Scientist: The starting design is a 92-residue minibinder: SLGLSKDELEEAFLKLLFIAEDMYYEGYADDPEYRRKLKAYVRQVFGIEFTEEDVDTMLESEGLEELFEELDDMSIEDQIARMKEFVEEVAQ

Its target is a cystatin domain-containing protein from Bacillariophyta: MGCTSSKQAAEALRPITLAEREEAALGPATKIMDASNNAQQLIMLVRKTIENHLDVDKLRALTATQMITRTVDSGGGAAPGKGGIMYYVKVQTTLAEWPWIFVKIYEPPLVTTASPVGFRGMKKMKDDFKLITF

Predicted structure:
């Protein structure tokens, strides 16, 4: 399974979530902050997806260093500001070719029940750039 | 070139690159907000005013995927210079 099509097919079997509408409803980005323990945990939850995007079998370490968050405005169905949180995380890898990545991760509200953290994208870089949203 | 510091230029360039990649690879080529942002960042980074036709030309270019691959092996300064050449050709 070399592409993301089977993961997207599995997600398509679920009802349309706030996450699928949230791109248009994102609140303002925060300043760049040190990555929280939660950001590190989110990175670990999507580690295999990150490995697939980097075309590697196993990463030795992924270290969240910085983050930006945006609240998800849920004008399509939920109370304002209660549609979850979009994380943009700057991560240091152990790869020589791609020592830095930016990872976009959706954290849904009430994560303690289903916990379906959504990988939303990744950018890989050779240089240590300031974290930006994407 | 529009009075941006080195850091501001590099940040704007990365935004431009990420927007272009998303439009090309992730199916956002026709999304009006992405098209607006692409034009804004091309203007901010290079001082070039893309028309809607220029956006279409850029995204339909057979050379764009090769450009992305080429950029991966360059320093950011070289990436900016190479993208400038590409964008100037599109706008001609």

How do they sit together?

Colleague: All structures and outcomes here are computed, not measured. On the binder's first helix, E11 and D22 form salt bridges with target K130 and K123, while L14, K15 and F18 lie against a largely hydrophobic patch. Farther along, binder D72 meets target W98, and binder I76 meets target F129.

Scientist: What does the binder mutation F18Q do?

Colleague: F18 nestles among target F102, K123, I132 and F134. With glutamine, the modelled interaction gets weaker, so the start remains the running best. No reliable placement emerges, but a polar amide probably substitutes poorly for a ring among those greasy side chains.

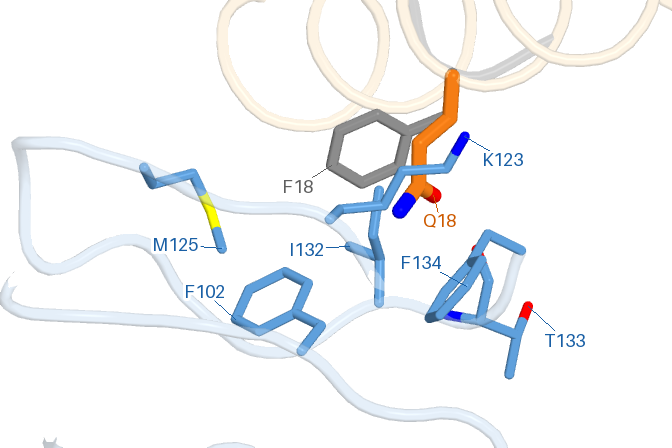
F18Q, with the old side chain gray, the new one orange and target residues blue, including F102, K123, I132 and F134. The close-ups each come from a single predicted structure, whose polar contacts are dashed; the discussion ignores those that don't recur across predictions.

Scientist: And Y34F?

Colleague: Y34, on the second helix, has no lasting contact with the target. Predicted binding is essentially unchanged, and the mutation is dropped. Phenylalanine only grazes target A19, suggesting that the hydroxyl matters little.

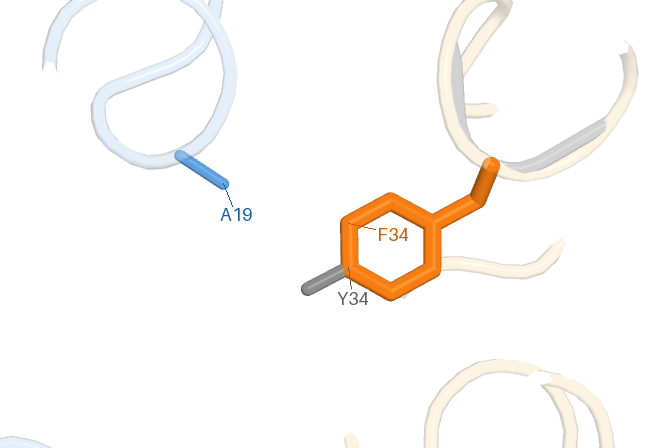
Y34F beside target A19.

Scientist: What about K15F?

Colleague: K15 rests on target I132 and hydrogen-bonds to T133, including its backbone. The predicted effect is strongly negative, so lysine stays. The variant cannot be placed with confidence; a likely cause is that a phenyl ring cannot replace those hydrogen bonds.

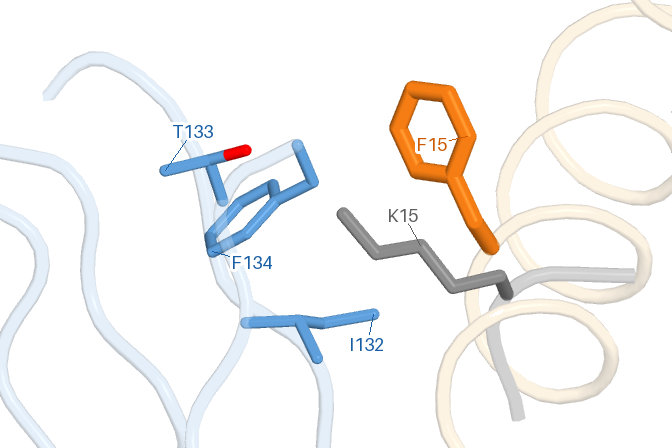
K15F with target I132, T133 and F134.

Scientist: How does D22S fare?

Colleague: D22 pairs with the positive charge of target K123. Serine is predicted to weaken binding greatly and is not kept. Its binding geometry is uncertain, but a small neutral side chain cannot form the salt bridge, which probably explains the loss.

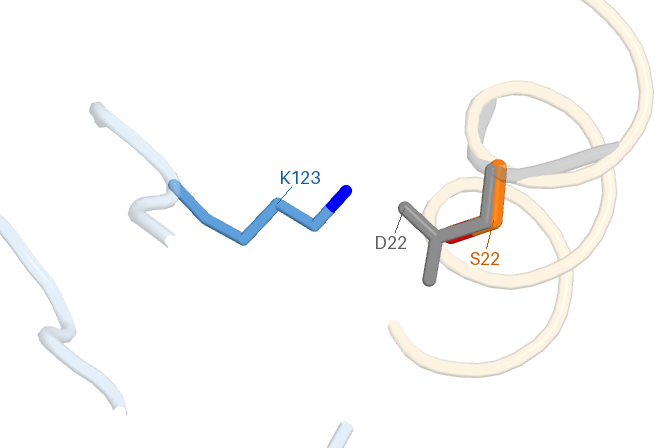
D22S near target K123.

Scientist: What happens with E33Y?

Colleague: E33 sits on the second helix without a steady partner on the target. The variant is a far better predicted binder and becomes the running best. Tyrosine lies against A19, E20 and E23 on a target helix. Its ring plausibly covers the alanine and the glutamates' carbon stems, while removing a negative charge from an acidic neighborhood.

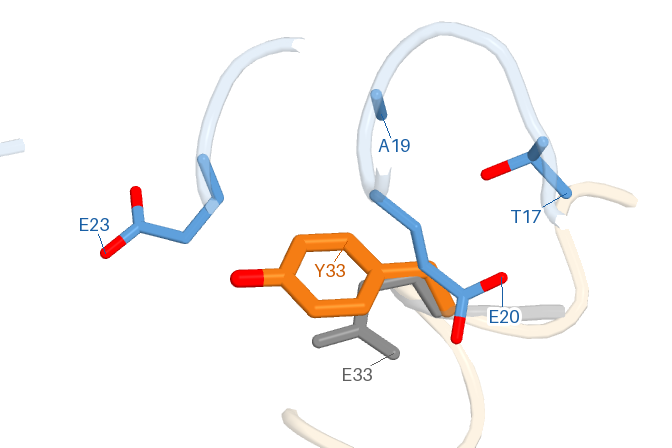
E33Y with target T17, A19, E20 and E23.

Scientist: On that background, what does F68L do?

Colleague: F68, on the fourth helix, does not consistently touch the target. The predicted effect is neutral, and F68 stays. Leucine finds no partner there either.

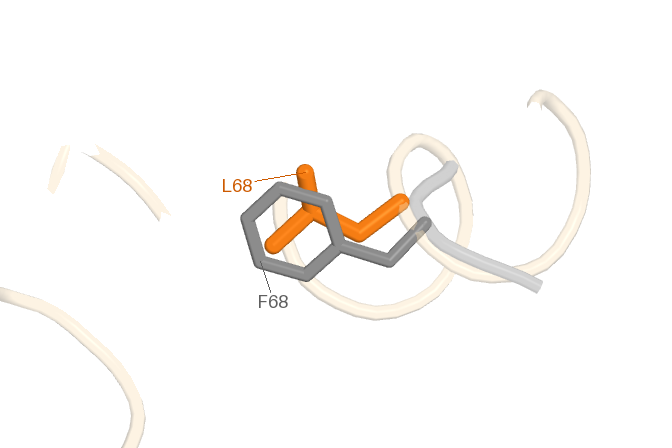
F68L, with no target residue close enough to draw.

Scientist: And the step to E21A?

Colleague: E21, on the first helix, just brushes target K123. The modelled interaction gets much weaker, so glutamate is retained. Alanine makes no stable contact, and the binder shifts. Binder L17 now meets target M122, and binder F18 and D22 engage target R120. Meanwhile F18 leaves target K123 and F134, and binder K15 loses its bond to the target's T133 backbone. E21 may help hold the helix in register.

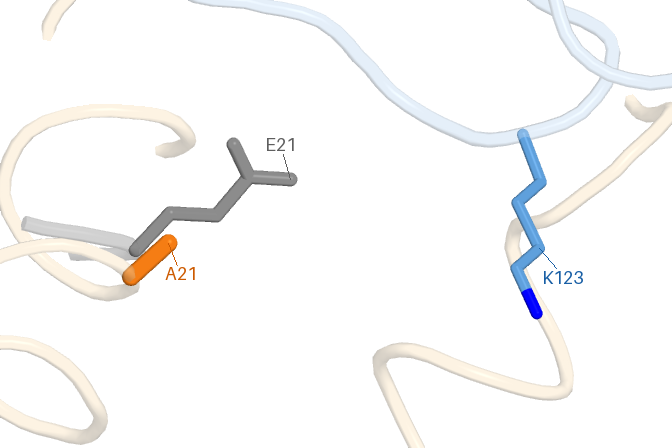
E21A beside target K123.

Scientist: What comes of D72F?

Colleague: D72, on the fourth helix, leans on target W98 and K126. Predicted binding hardly moves, leaving the running best as it is. The ring touches target E97, W98 and M125, apparently trading one set of contacts for another of similar worth.

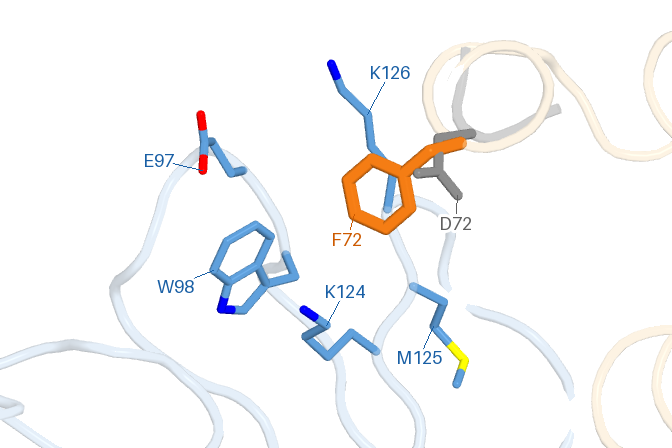
D72F with target E97, W98, M125 and K126.

Scientist: How about L14I?

Colleague: L14 sits against target F129. Isoleucine makes a poorer predicted binder and is set aside. It keeps F129 and adds target I132, while binder F18 gains contact with target M125 and a backbone hydrogen bond to K123. However, binder K15 loses its bond to the target's T133 backbone, and binder D72 leaves target W98. Branching nearer the backbone may nudge the interface out of its preferred fit.

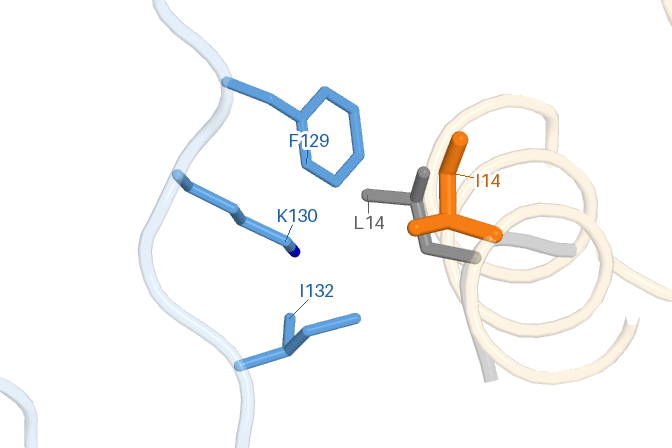
L14I with target F129, K130 and I132.

Scientist: What does E21W do?

Colleague: Again, E21 has only a glancing contact with target K123. The predicted effect is negative, so E21 remains. Tryptophan also merely skims that lysine. The contacts explain little, though both replacements remove a negative charge that may complement K123.

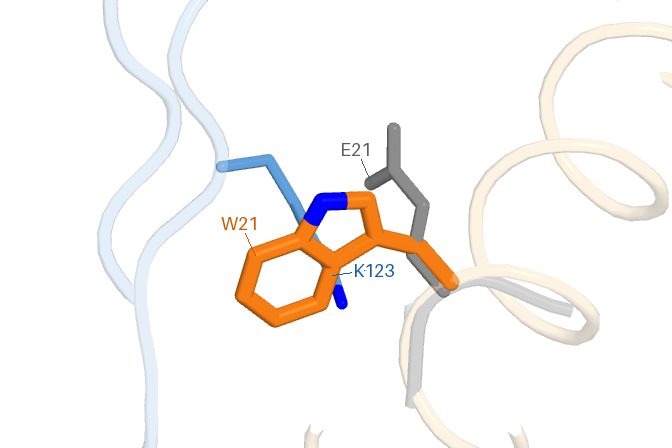
E21W near target K123.

Scientist: And I19T?

Colleague: I19 is on the first helix but has no persistent target contact. Threonine is predicted to strengthen binding, and it joins Y33 in the running best. This smaller, more polar residue has no such contact either, so the contacts leave the gain unexplained.

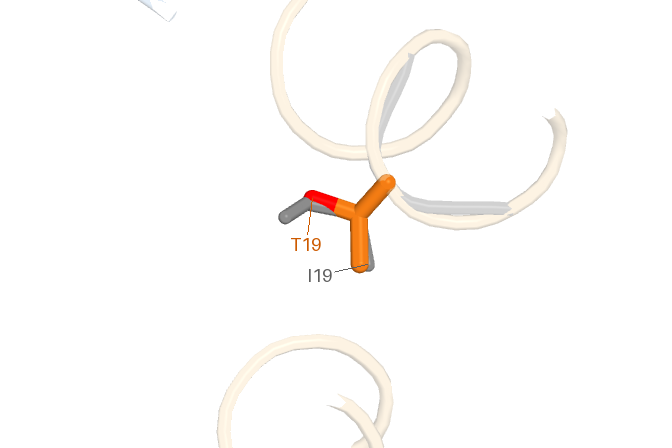
I19T, with no target residue within drawing range.

Scientist: With both in place, what about K39R?

Colleague: K39, on the second helix, lacks a regular target partner. The modelled interaction stays about the same, and lysine is kept. Arginine preserves the charge and likewise engages nothing steadily.

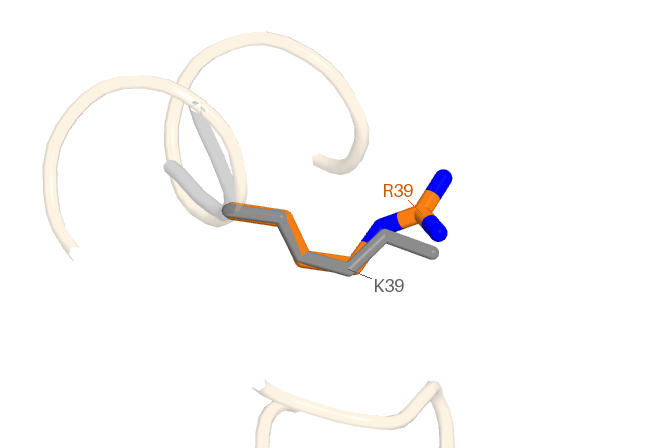
K39R, with no target residue near enough to show.

Scientist: How does F18D turn out?

Colleague: F18 still lies among target F102, K123, I132 and F134. Aspartate gives a far poorer predicted binder and is discarded. There is no dependable pose, but both polar replacements point to a need for hydrophobic bulk, and burying a charge is probably especially costly.

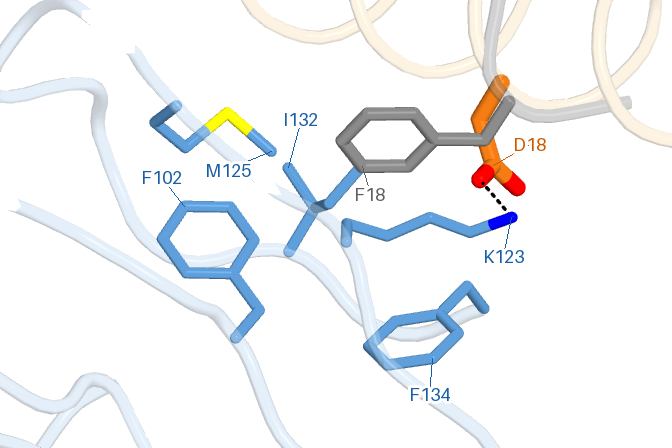
F18D with target F102, K123, I132 and F134.

Scientist: What about Q44K?

Colleague: Q44, on the second helix, makes no sustained contact with the target. The predicted effect is negligible, so glutamine stays. The added positive charge finds no steady partner.

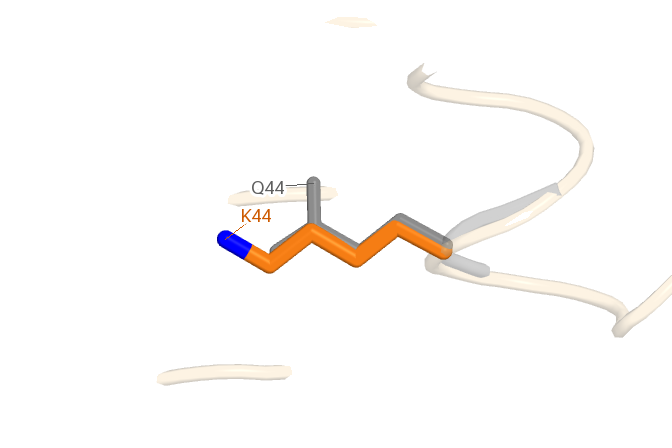
Q44K, with no target residue close enough to appear.

Scientist: And D7E?

Colleague: D7, early in the first helix, lightly touches target K130. The mutation is predicted to weaken binding and is not carried forward. The longer glutamate forms a salt bridge with K130, but the one between binder D73 and target K126 disappears. The new pairing may come at the expense of a more useful one.

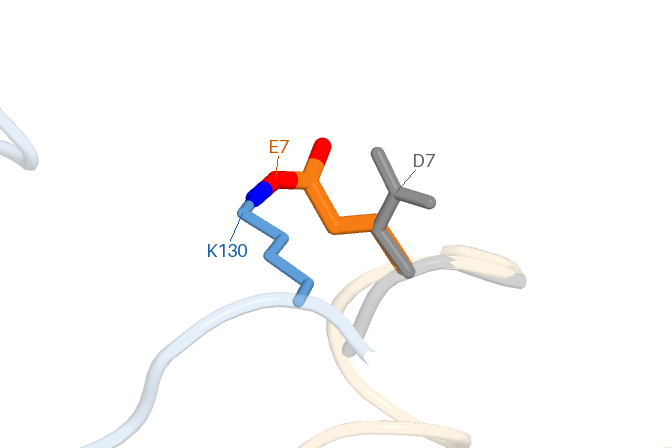
D7E beside target K130.

Scientist: What happens with Y33E?

Colleague: Y33 covers target A19, E20 and E23. Restoring glutamate makes the modelled interaction much weaker, so tyrosine stays. Glutamate touches A19 and E20 this time, but brings its negative charge close to E20. Binder K15 also loses its hydrogen bonds to target T133, and binder D73 its bridge to target K126. Repulsion and the missing ring probably both contribute.

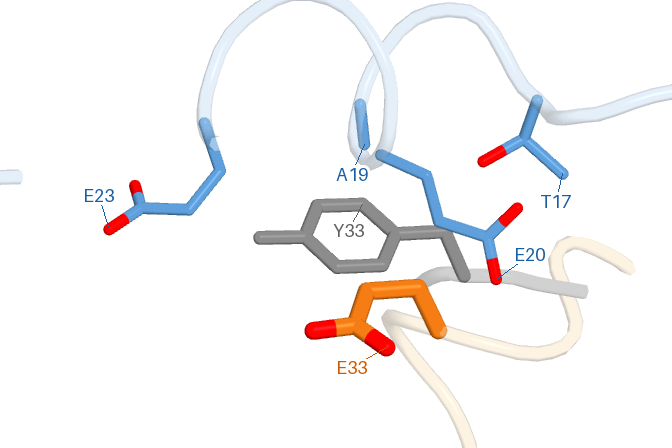
Y33E with target T17, A19, E20 and E23.

Scientist: How does D30G fare?

Colleague: D30 lies in a loop with no lasting hold on the target. Predicted binding is about level, and the mutation is left out. Glycine makes no steady contact either.

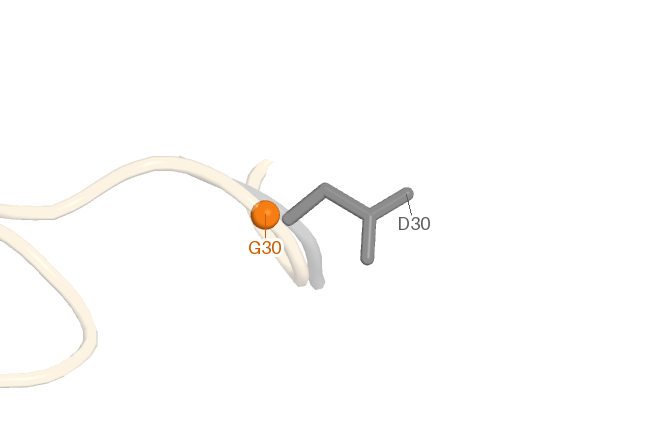
D30G, with no target residue near enough to draw.

Scientist: Which design is best overall?

Colleague: The one carrying I19T+E33Y, a far better predicted binder than the start, with a confidently modelled interface: SLGLSKDELEEAFLKLLFTAEDMYYEGYADDPYYRRKLKAYVRQVFGIEFTEEDVDTMLESEGLEELFEELDDMSIEDQIARMKEFVEEVAQ

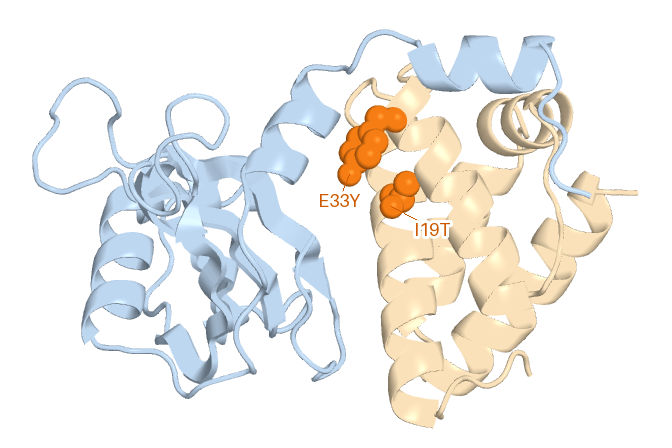
The whole complex, with the target pale blue, the binder pale orange, and binder T19 and Y33 as orange spheres.

Scientist: So what does this target want from a binder?

Colleague: The predictions favor a first helix that combines hydrophobic packing with polar anchors. That means an aromatic ring at binder position 18 against target F102, I132 and F134, leucine at 14 against target F129, lysine at 15 bonding to target T133, and acids at 21 and 22 near target K123. They also favor tyrosine at binder position 33 against the target's acidic helix, and threonine at 19 for unclear reasons. Binder D73 and I76 add contacts with target K126 and F129, though neither is mutated here, and position 72 accepts aspartate or phenylalanine.

The predictions argue against polar residues at binder position 18, phenylalanine at 15, an acid at 33, and removing the charge at 21 or 22. Even conservative mutations such as L14I and D7E are disfavored, probably because the contacts they gain cost others elsewhere.